# Fitting a nanobody to a helical face of a sulfurtransferase

How do you cover a surface that is oily in the middle and charged around the rim? That is the problem at this site on our target, a sulfurtransferase from Gammaproteobacteria. Its helices display aromatic rings and small alanines, bordered by arginines and a glutamate. A binder has to push water away from the first group while leaving the second with water or a polar partner.

Here is the target: MEEDWSREIAERRARHRGIELQDGHWEVIRFLRQYYSAYGPVTHARELTRALESRFADRGGSRYLYRLFPHGPVVEGCHIAGLAPPAGSRNSSFGSVM

And here is our starting nanobody: QVQLQESGGGLVQPGGSLRLSCAASGDTSSIDMVGWYRQAPGHQRELVAVKLKKGAEIYTESVKGRFTISRDNARKMVYLQMNSLKPEDTAVYYCNAASFSDSPDDFKPDIYWGQGTQVTVSS

A model of the two together, with the target as the first chain:
Amino acid sequence: MEEDWSREIAERRARHRGIELQDGHWEVIRFLRQYYSAYGPVTHARELTRALESRFADRGGSRYLYRLFPHGPVVEGCHIAGLAPPAGSRNSSFGSVM
Amino acid sequence: QVQLQESGGGLVQPGGSLRLSCAASGDTSSIDMVGWYRQAPGHQRELVAVKLKKGAEIYTESVKGRFTISRDNARKMVYLQMNSLKPEDTAVYYCNAASFSDSPDDFKPDIYWGQGTQVTVSS
Repeated sequence: MEEDWSREIAERRARHRGIELQDGHWEVIRFLRQYYSAYGPVTHARELTRALESRFADRGGSRYLYRLFPHGPVVEGCHIAGLAPPAGSRNSSFGSVM
Repeated sequence: QVQLQESGGGLVQPGGSLRLSCAASGDTSSIDMVGWYRQAPGHQRELVAVKLKKGAEIYTESVKGRFTISRDNARKMVYLQMNSLKPEDTAVYYCNAASFSDSPDDFKPDIYWGQGTQVTVSS
């Protein structure tokens, strides 16, 4: 499913959440969009988390990913990348309290 | 460019095992992900397994614990070991590979597919 998404939209979504997109963020966004294009959304958030942690293991895995996307690399990363998050992900303000 | 050729399909009884092979040729050093899909008659092609370059293996729920994806970079091979096969595993199995772009403005991968190999699980 094509979505009307652009780098400008991603930057706007990130700024709304207090994130200034840097090269590391764009690596994650490119990974997510290309992953979805090649394999579609996975059935559960933990599968995508595992893929991200594996891809970015050399940069610190989960710790690095949460530094980039403090509210969750899957939920926040997918939102900024213009992708529907997988089942079992948190995508509401309830997650921001924790 | 990358070309993929599957082999190893066949007829097997329930509970049996098969090992599918996928030979890759061409510029295989650029491949970021490899995977297996399957398609049964009258159904959409579905993901079976994906393996990242060095890392996570992701399986659809119905095959977890029974199937194992692996990659031999030296031999340019991708494998799917299928154990404890069930009639519902009957399908054409496709190998695929994806090369992800590092270009800042390119968010679409190059995707390569094999021709498919038939797996039939029946008494």

Every structure and outcome here is a computer's prediction, with no experiment behind it. Numbering runs sequentially along each chain rather than by an antibody scheme, and residues are the binder's unless I assign them to the target. Each variant is built on, and compared with, the best design so far, which I call the baseline.

## 1. I58V/A98S/S99W

After I58V/A98S/S99W, the predicted interface is plausibly less stable. In CDR2, I58 rests against target Y35, E47 and A51, whereas the shorter valine reaches only E47. In CDR3, serine gives up A98's packing on target Y39, and W99 merely brushes target Q34. Thinner packing probably outweighs a new salt bridge from K54 to target D58. We keep the starting design.

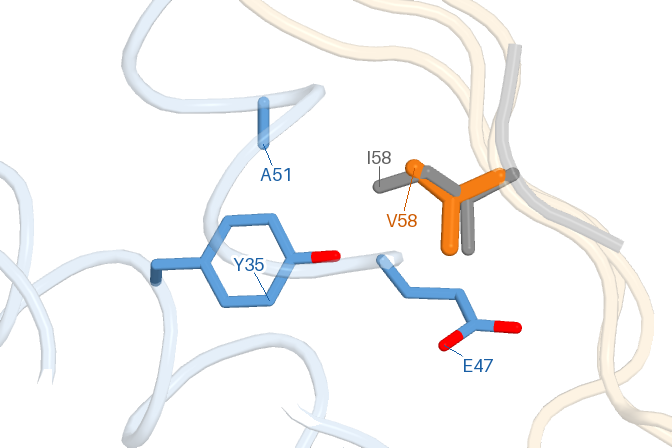
I58V beside target Y35, E47 and A51, with the old side chain gray, the new one orange and target residues blue. In every panel, a dashed line is a polar contact in that particular model; the text goes by what most predictions agree on, which may be fewer bonds.

## 2. S99V/S101T/F107L

Under S99V/S101T/F107L, interaction with the target is predicted to be about the same. F107 in CDR3 nestles among target W5, R7, W26, R30 and R33. Leucine keeps target W5, R30 and R33, apparently enough, although P104 loses its backbone hydrogen bond to target R7. Position 101 bonds to target Q34 through its backbone, which threonine also supplies. The baseline stays.

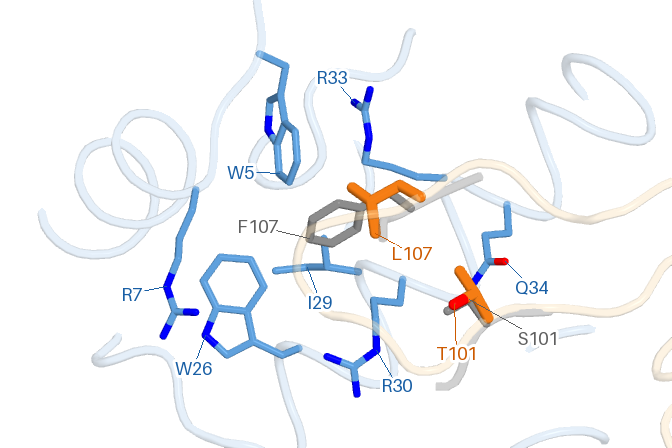
F107L and S101T, with target residues including W5, W26, R30 and Q34.

## 3. A97G/D105N

For A97G/D105N, the model expects binding to hold. Both CDR3 positions are marginal in this pose: A97 grazes target Y39 and glycine lets go, while aspartate and asparagine at 105 both just skim target R7. Little changes, and we carry neither forward.

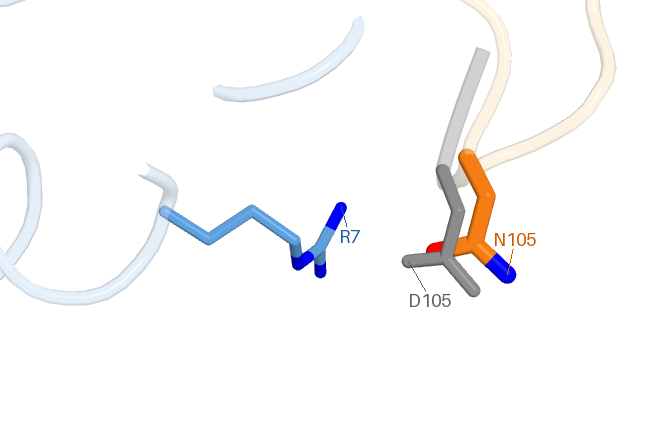
D105N next to target R7.

## 4. S101T/F107W

Swapping in S101T/F107W is predicted to leave a roughly equally good binder. Tryptophan is larger than phenylalanine, yet it holds only target W5, R7 and R30, losing target W26 and R33. T101 retains the backbone bond to target Q34. Extra ring area seems to buy nothing here, and the baseline is unchanged.

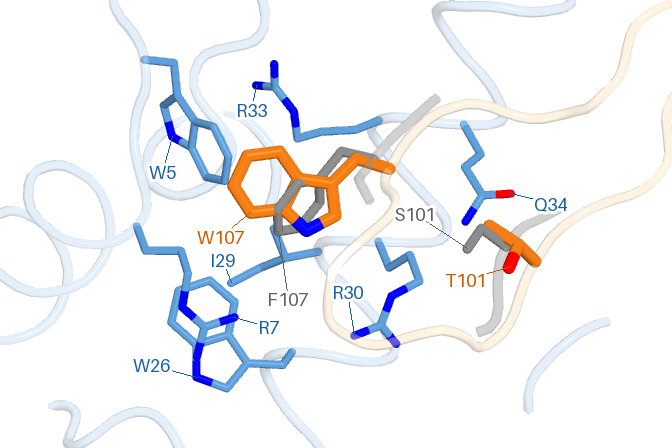
F107W and S101T, with target residues including W5, R7, R30 and Q34.

## 5. A56V/N96D/K108S

For A56V/N96D/K108S, the computed call is better. In CDR2, position 56 trades a backbone hydrogen bond to target S54 for packing against target R50. D96 preserves asparagine's hydrogen bond and packing with target Y39, and position 108 remains at the fringe. L52 slips off target F31.

Valine may suit the hydrocarbon stem of arginine, and a more negative binder may suit this arginine-rich face, but we cannot apportion the credit. All three replacements enter the baseline.

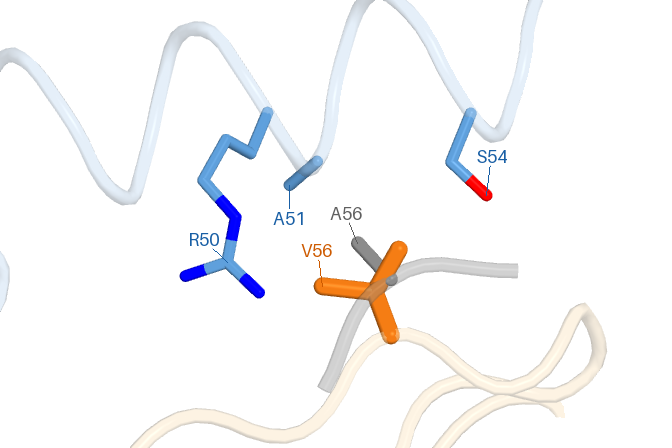
A56V with target R50, A51 and S54.

## 6. V56K/I58V/S101P

The modelled interface after V56K/I58V/S101P is plausibly far less stable. No reliable pose emerges, so we can only reason from the old contacts. Lysine would put positive charge beside target R50, valine would shorten the reach toward target E47, and proline would constrain the backbone that bonds to target Q34. We discard all three.

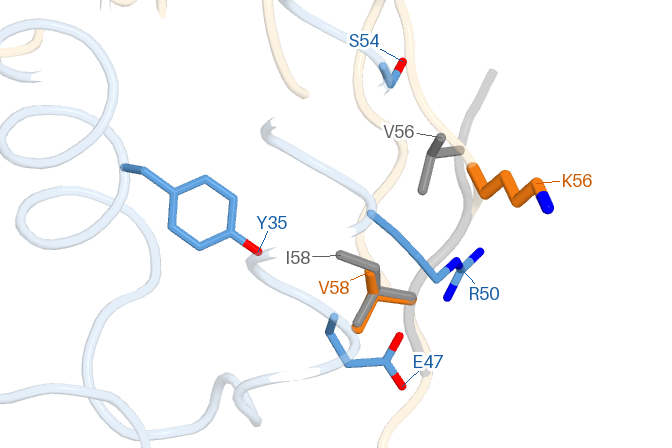
I58V and V56K laid onto the baseline pose, near target Y35, E47, R50 and S54.

## 7. F100T/D105P/I111W

Under F100T/D105P/I111W, interaction is predicted to be strongly disfavoured. In the baseline, F100 lies against target F31, Q34 and Y35, D105 now forms a salt bridge with target R7, and I111 covers target A38. The variant cannot be placed with confidence. Lost hydrophobic surface, a lost charge pair or crowding by tryptophan could each contribute. The baseline stands.

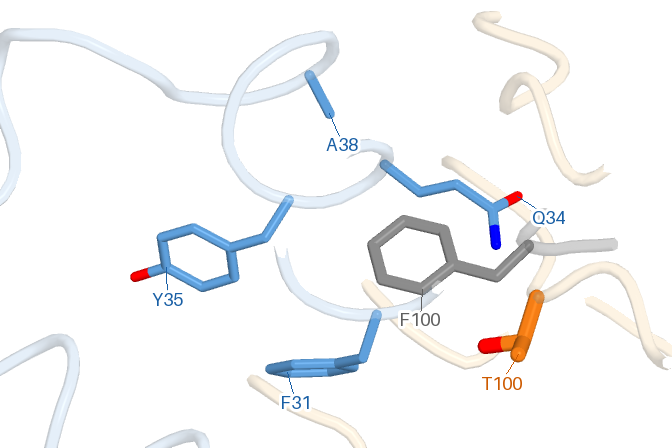
F100T overlaid on the baseline pose, with target F31, Q34, Y35 and A38.

## 8. V34N/D102P/F107Y

For V34N/D102P/F107Y, the model expects binding to fall sharply. Tyrosine gains a hydrogen bond to target R7 but surrenders packing on target R7, W26 and I29, and P104 loses its backbone bond to that arginine. Positions 34 and 102 hardly meet the target, so any harm there may come through the nanobody's fold or loop shape. Nothing is kept.

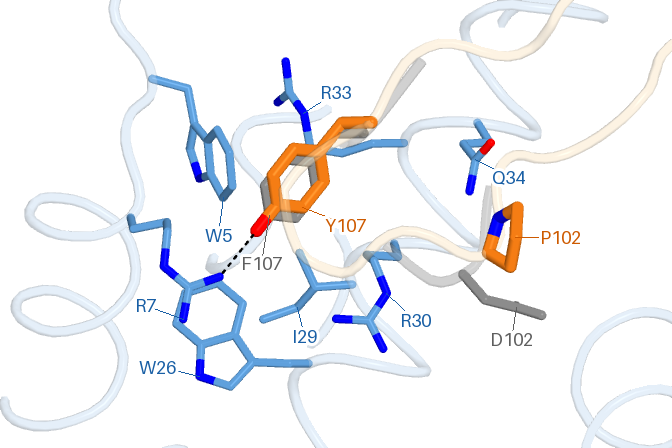
F107Y and D102P, with target residues including R7, W26, I29 and R30.

## 9. M33D/G35S

Swapping in M33D/G35S is expected to leave a much weaker binder. M33 in CDR1 lies against target Y35 and Y39, and G35 sits at the edge of the latter ring. With no trustworthy pose, I can only infer that burying a charged aspartate there is costly, or that serine lacks room. We stay with the baseline.

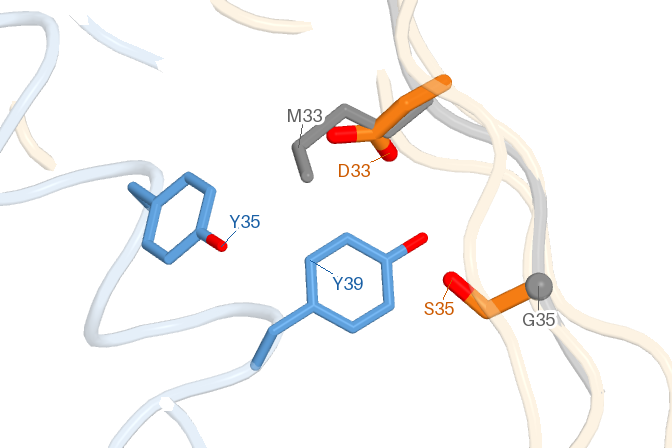
M33D and G35S placed on the baseline pose, beside target Y35 and Y39.

## 10. M33F/L52F/F100L

For M33F/L52F/F100L, the predicted call is worse. F33 adds target F31 to methionine's contacts, and F52 reaches target F31 and Y35 as well as A51. L100 withdraws from target Y35, and E57 loses a backbone hydrogen bond to target R50. The richer packing does not explain the decline, though the new rings may compete for the same patch. The baseline remains.

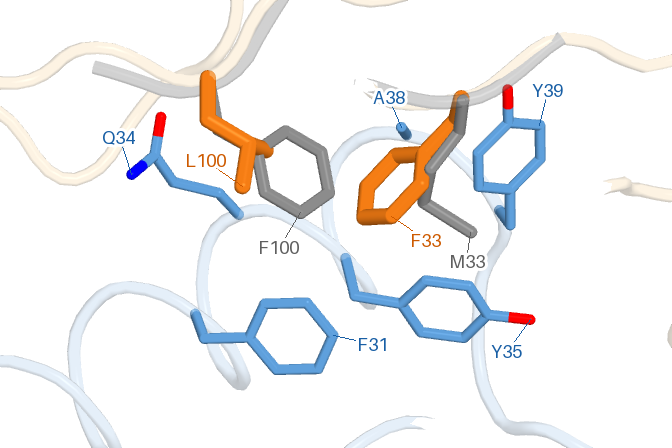
M33F and F100L with target F31, Q34, Y35, A38 and Y39.

## 11. G35H/S103D/F107N

After G35H/S103D/F107N, the computed interface is plausibly much less stable. There is no dependable pose to inspect. Small, polar asparagine seems a poor substitute for a ring lodged among target W5, W26, I29 and the nearby arginines, and histidine may not fit where glycine sits near target Y39. S103 has little contact to lose. We set this variant aside.

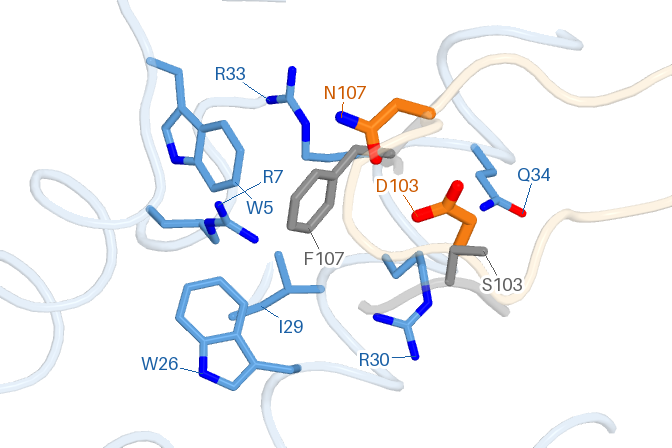
F107N and S103D, with target residues including W5, W26, I29 and R30.

## 12. L52F/F100L

Under L52F/F100L, interaction is predicted to be favoured. L52 packs only on target A51, while F52 also spans target F31 and Y35. L100 releases that tyrosine but keeps target F31 and Q34. Elsewhere, V56 gains target A51, I58 gains target V42, and D102 pairs with target R55, although E57 again loses its backbone bond.

This is variant 10 without M33F, so we can attribute that earlier decline to phenylalanine at 33, at least in this setting. L52F and F100L join the baseline.

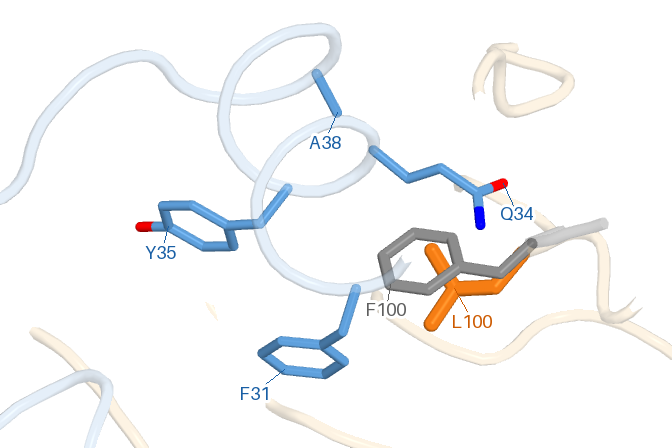
F100L with target F31, Q34, Y35 and A38.

## 13. M33I/S108L

For M33I/S108L, the model expects binding to fall steeply. Isoleucine keeps target Y39 but loses target Y35. L108 only grazes target Q34 and S37, perhaps leaving a greasy side chain with little to bury against. D106 even gains a backbone bond to target Q34, so the contacts hardly account for so large a drop. The baseline holds.

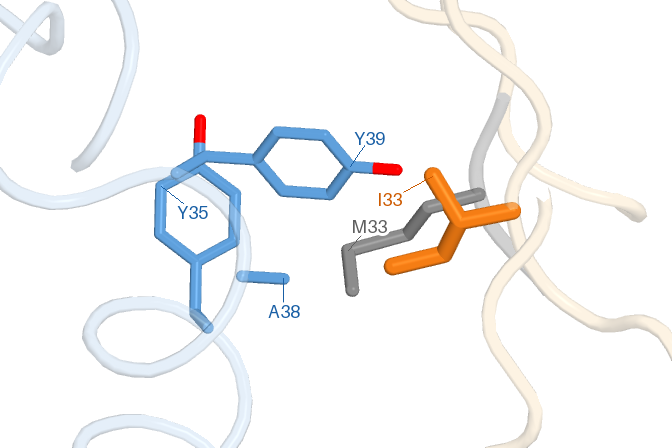
M33I with target Y35, A38 and Y39.

## 14. M33I/S99I/S103A

Swapping in M33I/S99I/S103A is predicted to make a stronger binder. I33 again packs only on target Y39, I99 has no lasting target contact, and A103 just skims target R30. The gains appear elsewhere: K54 bonds to the backbone of target S54 and A98 settles against target Y39, while I58 loses target V42.

The CDR3 replacements may therefore act through loop shape. Since M33I is acceptable here, suspicion in variant 13 shifts toward S108L. We carry all three forward.

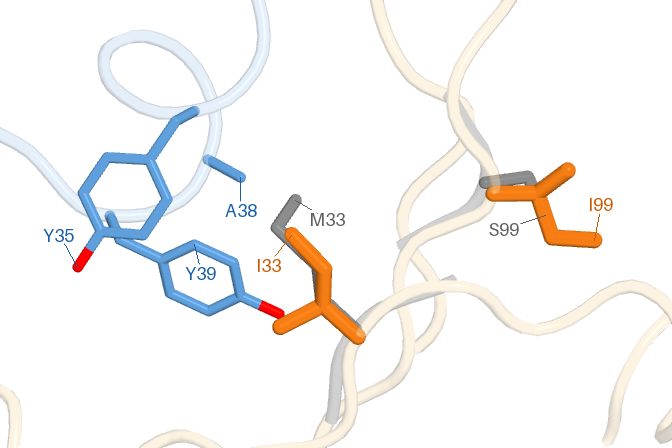
M33I and S99I with target Y35, A38 and Y39.

## 15. V34T/D96N/S108L

For V34T/D96N/S108L, the computed call is far worse. N96 maintains the hydrogen bond and packing with target Y39, and T34 and L108 stay peripheral. K54 loses its bond to target S54, a small change for such a fall. S108L has now appeared in two large declines, though never alone. We retain the baseline.

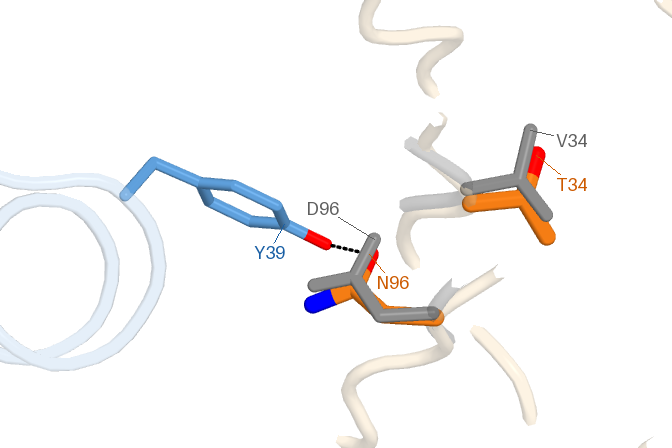
D96N and V34T beside target Y39.

## 16. K54G/D96N/D102T

The predicted interface after K54G/D96N/D102T is plausibly as stable as before. Glycine gives up lysine's hold on target S54, and threonine drops the salt bridge to target R55. K64 also parts from target E47, though V56 now packs there. N96 still bonds to target Y39. These rim interactions seem dispensable, perhaps because water competes for them. The baseline does not move.

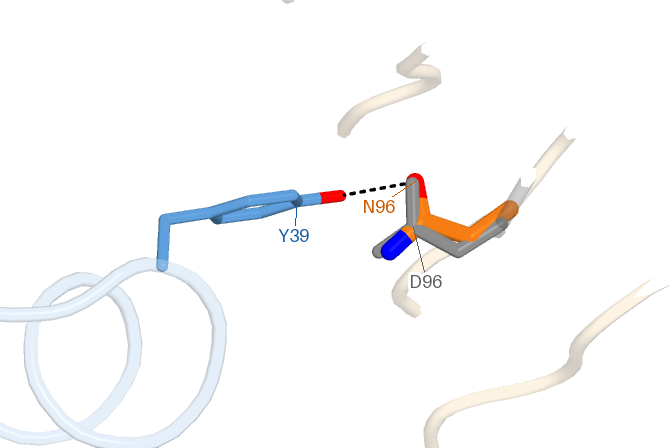
D96N next to target Y39.

## 17. E57T/D96N

Under E57T/D96N, interaction is expected to be heavily disfavoured. N96 keeps its hydrogen bond to target Y39, but both it and L47 stop packing on that ring. Threonine loses E57's light touch on target R50, and K54 releases target S54. Because variant 16 tolerates D96N, I suspect E57T or the combination, which removes negative charge opposite a positive surface. Neither is kept.

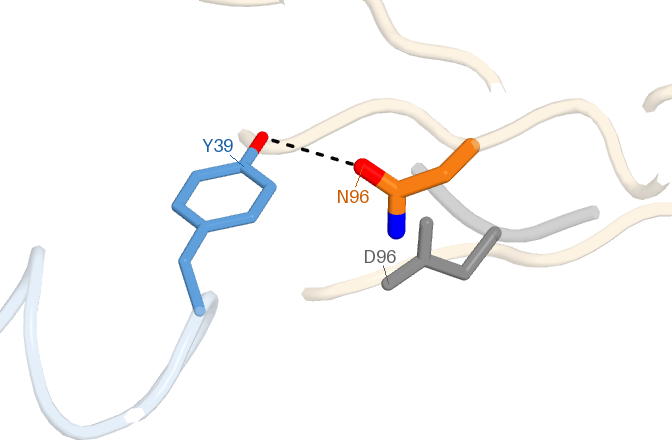
D96N with target Y39.

## 18. I58L/D96G/F107L

For I58L/D96G/F107L, the model expects binding to fall a long way. It finds no convincing pose. Glycine cannot supply D96's side-chain contacts with target Y39, and leucine at 58 changes the shape presented to target E47. F107L is tolerated in variant 2, which points toward the other two replacements, though the background differs. The baseline stays.

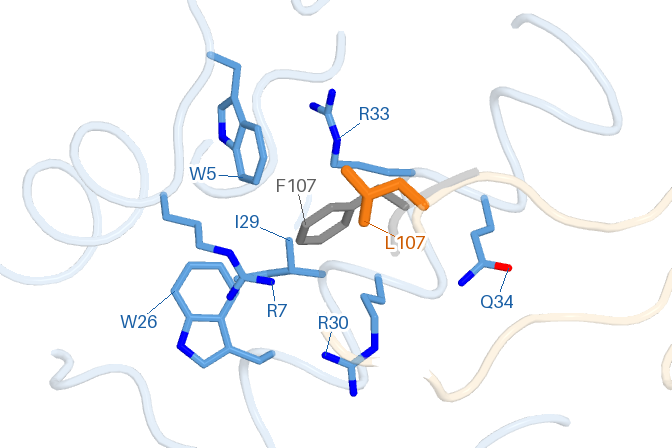
F107L among target residues including W5, W26, R30 and R33.

## What this target wants from a binder

The best design overall is variant 14, carrying M33I/L52F/A56V/N96D/S99I/F100L/S103A/K108S. It is predicted to bind far better than the start, with a confidently modelled interface.

Here is its sequence: QVQLQESGGGLVQPGGSLRLSCAASGDTSSIDIVGWYRQAPGHQRELVAVKFKKGVEIYTESVKGRFTISRDNARKMVYLQMNSLKPEDTAVYYCDAAILSDAPDDFSPDIYWGQGTQVTVSS

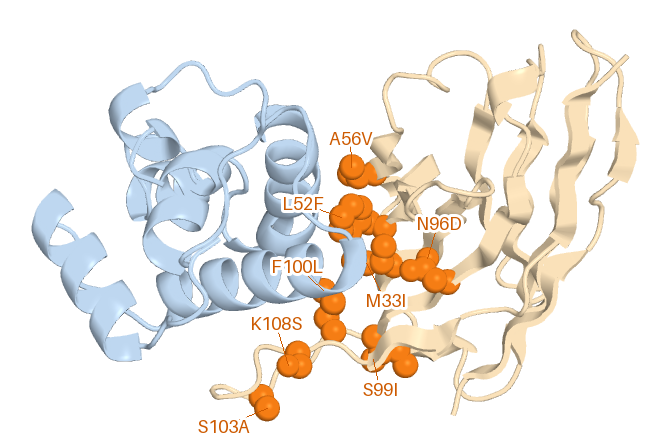
The final complex, with the target pale blue, the binder pale orange and side chains that differ from the start as orange spheres.

The predictions favour a close enclosure around target Y39. Framework Y37, L47 and V50 join I33 and A98 against the ring, while position 96 supplies a hydrogen bond, from aspartate in the best design. Methionine or isoleucine can serve at 33. Next door, the favoured arrangement puts an aromatic ring at 52 and leucine at 100 against target F31, with branched hydrophobic residues at 56 and 58 along target E47, R50 and A51.

At the other end, they favour a hydrophobic side chain at 107 against target W5 and R30. Phenylalanine is retained, with leucine and tryptophan tolerated in the starting background. CDR3 backbone bonds to target R7, R30 and Q34 accompany that packing, while some rim salt bridges appear optional.

And what should we avoid? The clearest predicted penalty is phenylalanine at 33 alongside F52 and L100. More tentatively, because these replacements come in groups, the predictions discourage charge at 33, polar residues at 34 or 107, anything larger than glycine at 35, glycine at 96, leucine at 108, changes at 57 or 58, and new prolines in CDR3.